A nanobody against a nuclear transport factor 2 family protein

The target was a nuclear transport factor 2 family protein from Pseudomonadota.

Target sequence: MSWCMGAEGSLSIIGVDIMQDVKAITALIERYFDATYRGDVALLRSVFDPRARVIGEINGVPYAKHIDEYLAGVAGRQSPEEVGDPVVMTLLALDVQHTIAMVKLHVQMLGFNYYNFFSLVRQQRAWRVMTKTLTHQP

Starting nanobody, numbered sequentially rather than by an antibody scheme: QVQLQESGGGLVQAGGSLRLSCAASGSISSITLVGWYRQAPGKQREFVAISNGDFTSYAGSVKGRFTISRDNAKNTVYLQMNSLEPEDTAVYYCNVFQSAKDYWGQGTQVTVSA

Predicted starting complex, target first:
Amino acid sequence: MSWCMGAEGSLSIIGVDIMQDVKAITALIERYFDATYRGDVALLRSVFDPRARVIGEINGVPYAKHIDEYLAGVAGRQSPEEVGDPVVMTLLALDVQHTIAMVKLHVQMLGFNYYNFFSLVRQQRAWRVMTKTLTHQP
Amino acid sequence: QVQLQESGGGLVQAGGSLRLSCAASGSISSITLVGWYRQAPGKQREFVAISNGDFTSYAGSVKGRFTISRDNAKNTVYLQMNSLEPEDTAVYYCNVFQSAKDYWGQGTQVTVSA
């Protein structure tokens, strides 16, 4: 969708909506990082769509959980903050197409290199993670 | 709280190059959106470049001539401006979007003479 503003703003560029989407997704990823670091389950839940799935491989074993099961696991273990683990998260890639997006993250945590591929949807002007696909290496 | 200070502006002839720097006080996260905006006299502030991770986006008028980059070790964001044109004359502002807030520098003047 594209639109132009009148003389008050030079929004004849079509990228105004994509800028707001990029900011919203960046803020969502920052919230994901903070919630993961602190083990804040309520905050972490706010990142995901209620139907979200977390899928991939942990320690060589297939991993597949609905978001509620995933969050219960987070609640049941010590957070990186609690154990003093320095967590480093890097945004590797971001692609936004209208109402969907993907994000690739590298997360150094607890001595492992995690790679997270997020698929995201925008619904009612809010971005949420629909799928977190993950793996890790030492 | 992030405070930003731009430098590297000045007077340059058309076809020339400048490199702007934006030093941040306080840590800029590796997942933060950084950017450059500009405001010419009598005009609205306009987007120039943004970046986070491998994602970059440029205004059409500067694409291919300007390059945004960052040095996390120096907590600094850069804008390399090549093939400058008189229409690039403006005050250039550094921007960081972090923790759902925009942080702005005070700006640095770039003047491109014909």
């Amino acid at each position: 969708m594209s639109w132009c503003m009148g003389a008050e703003g030079s929004l004849s560029i079509i990228g105004v909506d994509i800028m707001q989407d990029v900011k919203a997704i960046t803020a969502l990823i920052e919230r994901y990082f903070d919630a993961t670091y602190r083990g804040d389950v309520a905050l972490l839940r706010s990142v995901f769509d209620p139907r979200a799935r977390v899928i991939g491989e942990i320690n060589g074993v297939p991993y597949a959980k609905h978001i509620d099961e995933y969050l219960a696991g987070v609640a049941g273990r010590q957070s990186p903050e609690e154990v003093g683990d320095p967590v480093v998260m890097t945004l590797l890639a971001l692609d936004v197409q209208h109402t969907i997006a993907m994000v690739k993250l590298h997360v150094q945590m607890l001595g492992f290199n995690y790679y997270n591929f997020f698929s995201l949807v925008r619904q009612q002007r809010a971005w949420r993670v629909m799928t977190k696909t993950l793996t890790h290496q030492p | 709280q992030v405070q930003l200070q731009e430098s590297g502006g000045g007077l340059v002839q058309a076809g020339g190059s400048l490199r702007l720097s934006c030093a941040a006080s306080g840590s800029i996260s590796s997942i933060t959106l950084v950017g450059w905006y500009r405001q010419a006299p009598g005009k609205q502030r306009e987007f120039v470049a943004i970046s986070n991770g491998d994602f970059t986006s440029y205004a059409g008028s500067v694409k291919g001539r300007f390059t945004i980059s960052r040095d996390n070790a120096k907590n600094t964001v850069y804008l390399q401006m090549n093939s400058l044109e008189p229409e690039d004359t403006a005050v250039y502002y550094c921007n960081v979007f972090q923790s759902a807030k925009d942080y702005w520098g005070q700006g640095t003047q770039v003047t491109v003479s014909a």

All structures and binding outcomes here were computed predictions, untested by experiment.

The first variant changed the nanobody's isoleucine 50 to leucine and phenylalanine 97 to serine, and predicted binding was greatly reduced. Ile50 in CDR2 had rested against target Met19, and Phe97 in CDR3 against Lys23 and Ala27 of the same target helix. Serine would leave that surface largely uncovered, although no reliable complex emerged to show it. The starting sequence remained the working design.

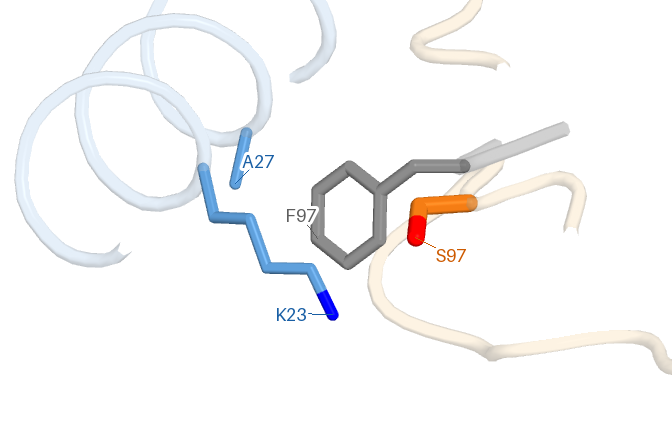
Phenylalanine 97 to serine beside target Lys23 and Ala27, with the old side chain gray, the new one orange and target residues blue. Only one of the repeated predictions is pictured each time, with dashes for its possible hydrogen bonds; only those that persist from model to model count as bonds in the text.

Changing leucine 33 to isoleucine and phenylalanine 97 to leucine gave much lower predicted affinity. Leu33 in CDR1 had touched target Val22 and Lys23. Both replacements were hydrophobic, yet the nanobody could not be placed with confidence, suggesting that shape mattered too.

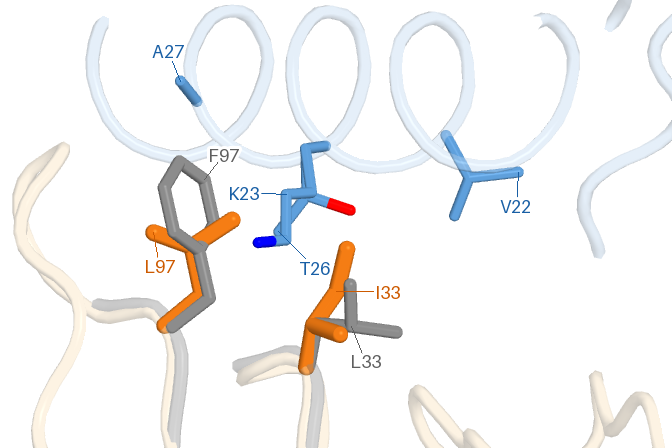
Leucine 33 to isoleucine and phenylalanine 97 to leucine, overlaid on the earlier pose near target Val22, Lys23, Thr26 and Ala27.

With serine 29 to asparagine and aspartate 54 to glutamate, predicted binding improved. Ser29 had lacked a steady partner, whereas Asn29 hydrogen-bonded to target Glu30. Asp54 had made a backbone-to-backbone hydrogen bond with target Leu92, while the longer Glu54 lay against Thr90 and Leu92 of that strand. The nanobody shifted: its Asn52 moved a hydrogen bond from target Thr26 to the Leu91 backbone, its Leu33 met target Thr26, and its Phe55 left target Val22. Added reach at either position may have helped. This became the working design.

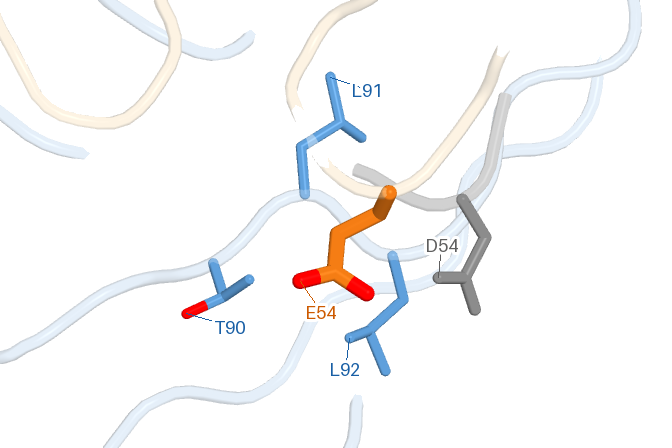
Aspartate 54 to glutamate beside target Thr90, Leu91 and Leu92.

The next variant combined phenylalanine 97 to aspartate with glutamine 98 to lysine, and predicted affinity fell sharply. Gln98 had only grazed target Glu30. No dependable arrangement was found; any attraction between lysine and that glutamate was perhaps outweighed by putting a carboxylate where a ring had covered the helix.

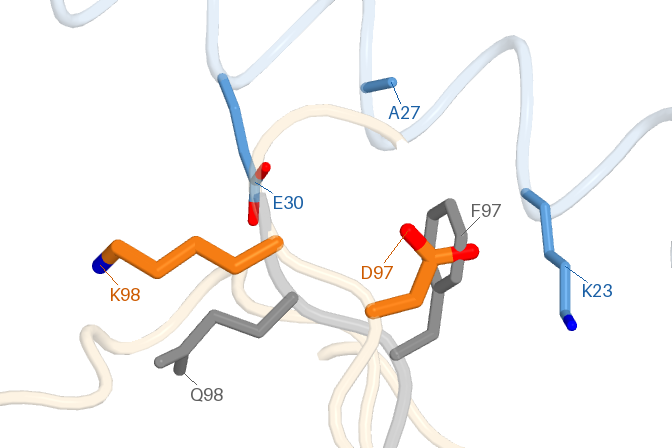
Phenylalanine 97 to aspartate and glutamine 98 to lysine near target Lys23, Ala27 and Glu30.

Isoleucine 31 to tyrosine, paired with aspartate 102 to glutamine, greatly reduced predicted binding. Ile31 had contacted target Ile29 and Glu30, and Asp102 had formed a salt bridge with target Lys23. The new geometry was uncertain, but losing the charge pair or burying a hydroxyl could each have been costly.

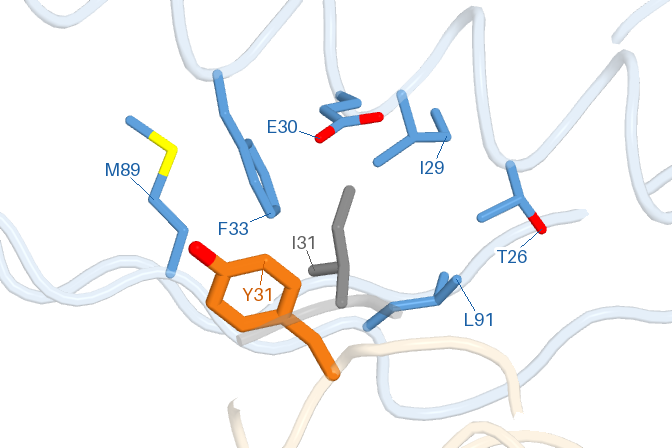
Isoleucine 31 to tyrosine, overlaid on the earlier pose near target Ile29, Glu30, Phe33 and Met89.

After the substitutions glutamate 54 to tyrosine and serine 99 to tyrosine, predicted affinity was lower. Tyr54 lay along target Thr90, Leu91 and Leu92, and Tyr99 leaned on target Glu30 while keeping its backbone hydrogen bond. However, the nanobody moved, and its Asn29 and Asn52 lost their hydrogen bonds to the target. The extra packing apparently did not compensate.

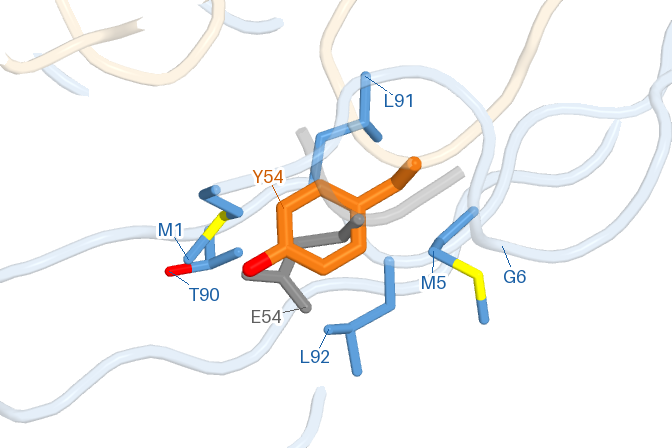
Glutamate 54 to tyrosine near target Thr90, Leu91, Leu92 and the target's amino terminus.

Glutamate 54 to threonine and phenylalanine 97 to tyrosine together left predicted binding far weaker. No trustworthy complex was obtained. Threonine may have fitted the target strand less well, or the added tyrosine hydroxyl may have been poorly accommodated near target Ala27.

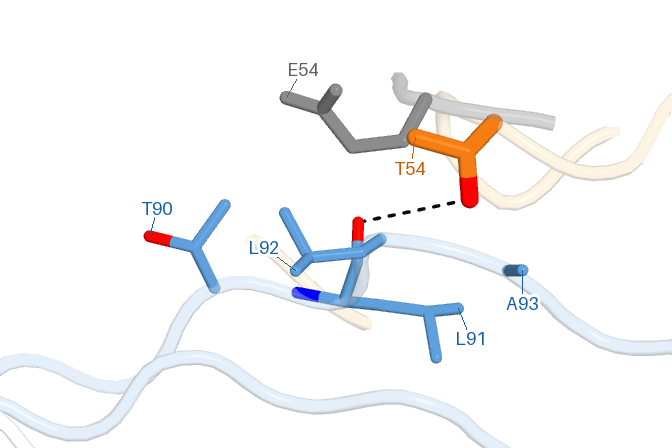
Glutamate 54 to threonine beside target Thr90, Leu91, Leu92 and Ala93.

A variant carrying isoleucine 31 to valine and leucine 33 to tyrosine had much lower predicted affinity. In the working design, Leu33 sat against target Lys23 and Thr26. A ring there might have crowded the helix while valine offered less surface at 31, but the variant's placement was too uncertain to tell.

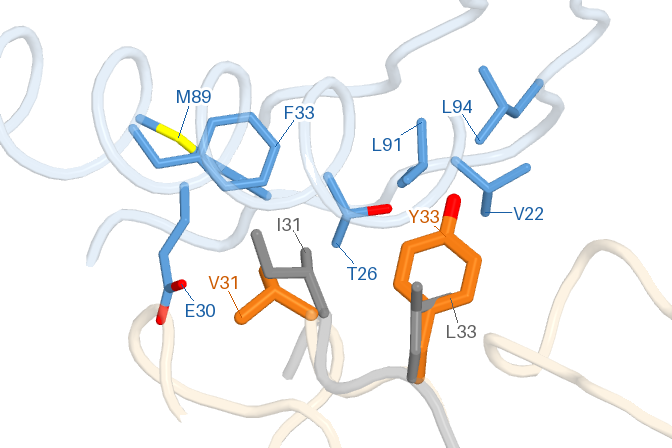
Isoleucine 31 to valine and leucine 33 to tyrosine, overlaid on the earlier pose near target Val22, Thr26, Glu30 and Leu91.

Changing phenylalanine 97 to methionine and serine 99 to glycine reduced predicted binding. Met97 kept the contacts with target Lys23 and Ala27 and added Thr26, so a flexible nonpolar chain seemed able to cover this patch. Gly99, however, lost the backbone hydrogen bond to target Glu30, and nanobody Asn29 also let go of that residue. This looser hold plausibly explained the decline.

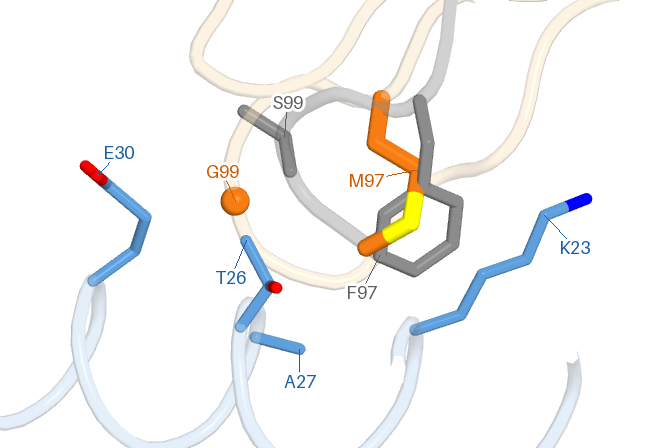
Phenylalanine 97 to methionine and serine 99 to glycine beside target Lys23, Thr26, Ala27 and Glu30.

With serine 30 to aspartate and serine 99 to tyrosine, predicted affinity dropped steeply. Ser30 had hydrogen-bonded to the backbone of target Met89, but Asp30 found no lasting partner. Tyr99 kept its backbone bond to target Glu30, while Asn29 lost its own bond there. A new negative charge near that glutamate may have been unfavorable.

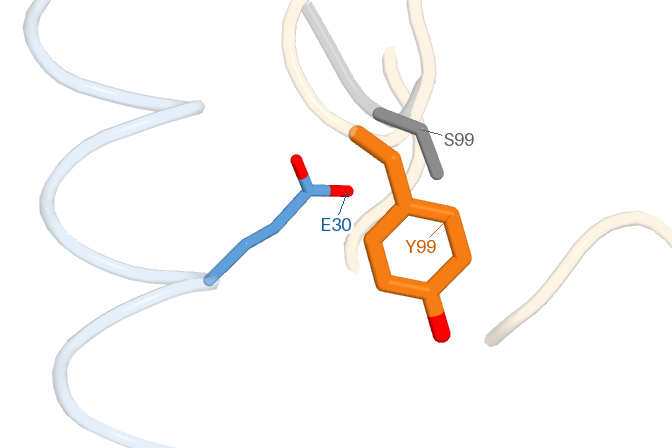
Serine 99 to tyrosine beside target Glu30.

Isoleucine 31 to lysine, together with leucine 33 to tyrosine, strongly reduced predicted binding. The model gave no credible placement. Both aliphatic residues had faced the target helix, where a partly buried charge or a bulkier ring could have disrupted the fit.

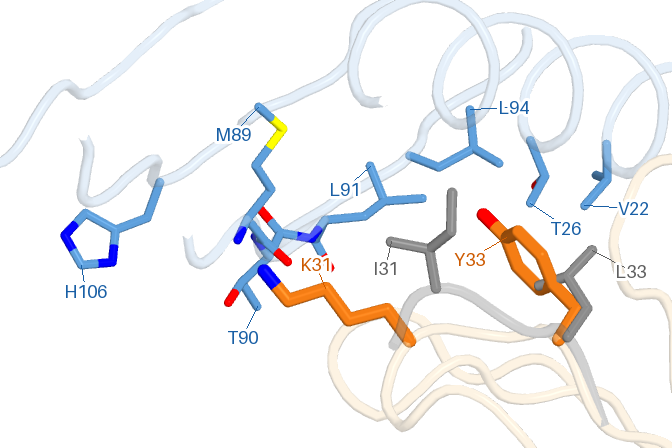
Isoleucine 31 to lysine and leucine 33 to tyrosine, overlaid on the earlier pose near target Val22, Thr26, Met89 and Leu91.

A variant carrying isoleucine 31 to phenylalanine and valine 34 to methionine had much higher predicted affinity. Phe31 retained the contacts with target Ile29 and Glu30 and reached Phe33 and Met89, spanning helix and strand. As the pose adjusted, the nanobody's framework Tyr37 gained a hydrogen bond to target Lys23, and its Ser99 added a side-chain bond to target Glu30. Residue 34 had no persistent target contact before or after. The ring's fit into a hydrophobic recess was therefore the likelier cause, though Met34 could have contributed indirectly. Both substitutions entered the working design.

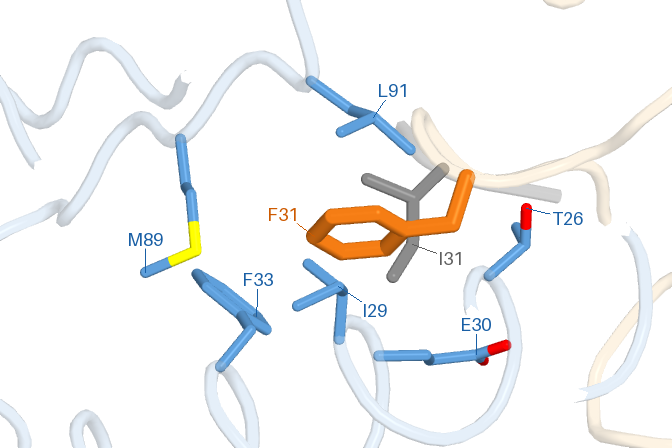
Isoleucine 31 to phenylalanine among target Ile29, Glu30, Phe33 and Met89.

Serine 99 to tyrosine and lysine 101 to arginine together lowered predicted affinity. Tyr99 kept the backbone bond to target Glu30 but traded serine's side-chain hydrogen bond for packing. Neither residue at 101 steadily engaged the target, so that trade was the more probable cause.

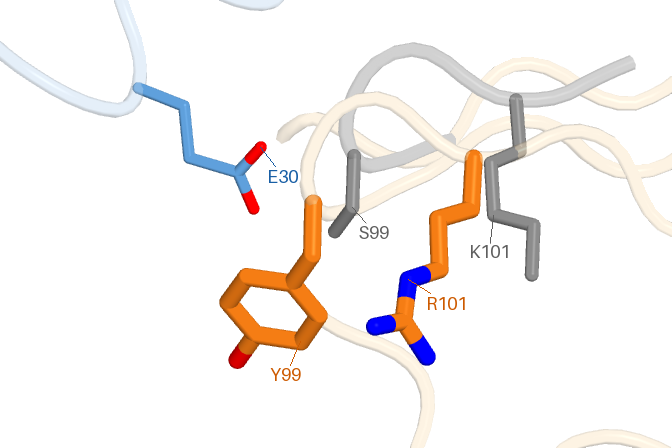
Serine 99 to tyrosine and lysine 101 to arginine, shown with target Glu30.

After asparagine 29 to leucine and serine 57 to tyrosine, predicted binding was greatly reduced. Leu29 touched target Glu30, but its side chain could not hydrogen-bond. Residue 57 went from brushing target Met19 to brushing Val22 and Leu94. The nanobody shifted, losing the bonds from its Asn52 to target Leu91 and from its Asn95 to target Lys23. These polar losses probably outweighed the new packing.

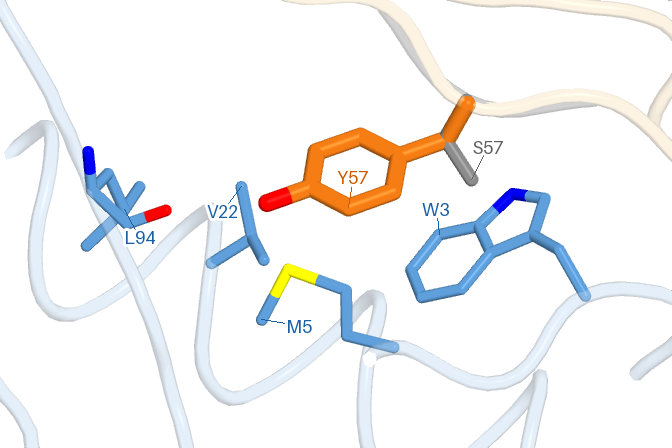
Serine 57 to tyrosine near target Trp3, Met5, Val22 and Leu94, with the earlier nanobody overlaid on the new pose.

Changing phenylalanine 55 to arginine and serine 99 to valine gave far lower predicted affinity. Phe55 had covered target Leu91, Ala93 and Leu94, a nonpolar stretch presumably ill suited to arginine, and valine lacked the hydroxyl that had bonded to target Glu30. No reliable structure was available to separate these effects.

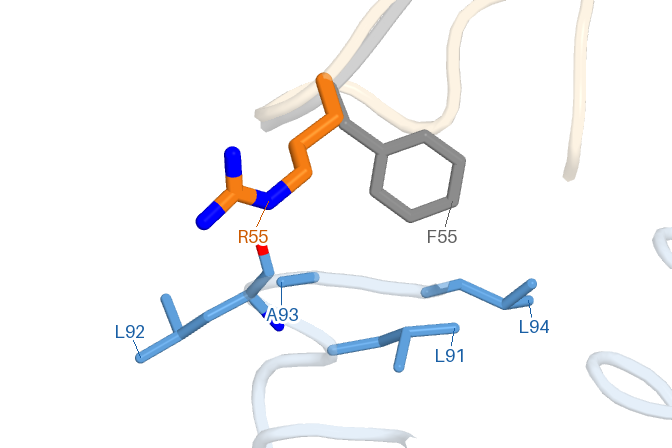
Phenylalanine 55 to arginine, overlaid on the earlier pose beside target Leu91, Leu92, Ala93 and Leu94.

Serine 30 to asparagine, paired with leucine 33 to glutamate, sharply reduced predicted binding. Ser30 by then only skimmed target Met89, whereas Leu33 still pressed against target Lys23 and Thr26. A charge at that packed position seemed the likelier problem, although the variant's contacts could not be established.

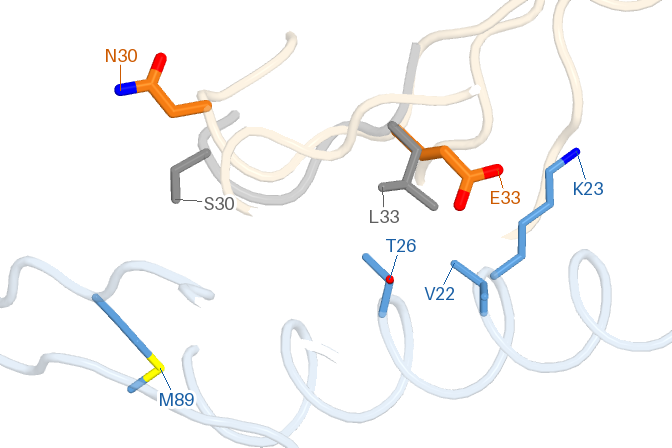
Serine 30 to asparagine and leucine 33 to glutamate, overlaid on the earlier pose near target Val22, Lys23, Thr26 and Met89.

The best design overall carried serine 29 to asparagine, isoleucine 31 to phenylalanine, valine 34 to methionine and aspartate 54 to glutamate. Its interface was modelled with confidence, and its predicted affinity was much higher than that of the starting nanobody.

Final sequence: QVQLQESGGGLVQAGGSLRLSCAASGSINSFTLMGWYRQAPGKQREFVAISNGEFTSYAGSVKGRFTISRDNAKNTVYLQMNSLEPEDTAVYYCNVFQSAKDYWGQGTQVTVSA

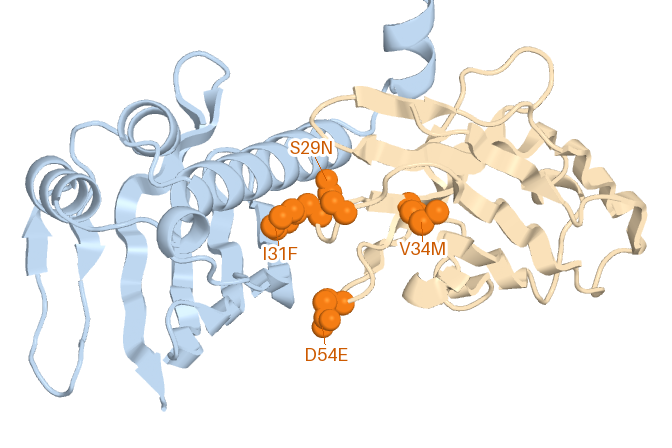
The final complex, with the target pale blue, the nanobody pale orange and the substituted side chains as orange spheres.

The predictions favored a binder that covered the target's helix and neighboring strand with closely fitting nonpolar side chains. Binder Phe31 reached target Ile29, Phe33 and Met89, and binder Phe55 covered target Leu91, Ala93 and Leu94. The binder's Leu33 and Phe97 lay along the helix, its Phe47 and Ile50 met target Met19, and its long Glu54 rested on the strand.

They also favored polar partners for two target charges: binder Asn29 and Ser99 for Glu30, and binder Tyr37, Asn95 and the acidic Asp102 for Lys23. Binder Asn52 supplied a hydrogen bond to the strand's backbone.

Changes to avoid, on these predictions, included charges at binder positions 31, 33, 55 and 97, even conservative replacement of Leu33 or Phe97, and loss of the small hydroxyl side chain at 99. Because every variant carried a pair of substitutions, each of these single-position preferences remained an inference.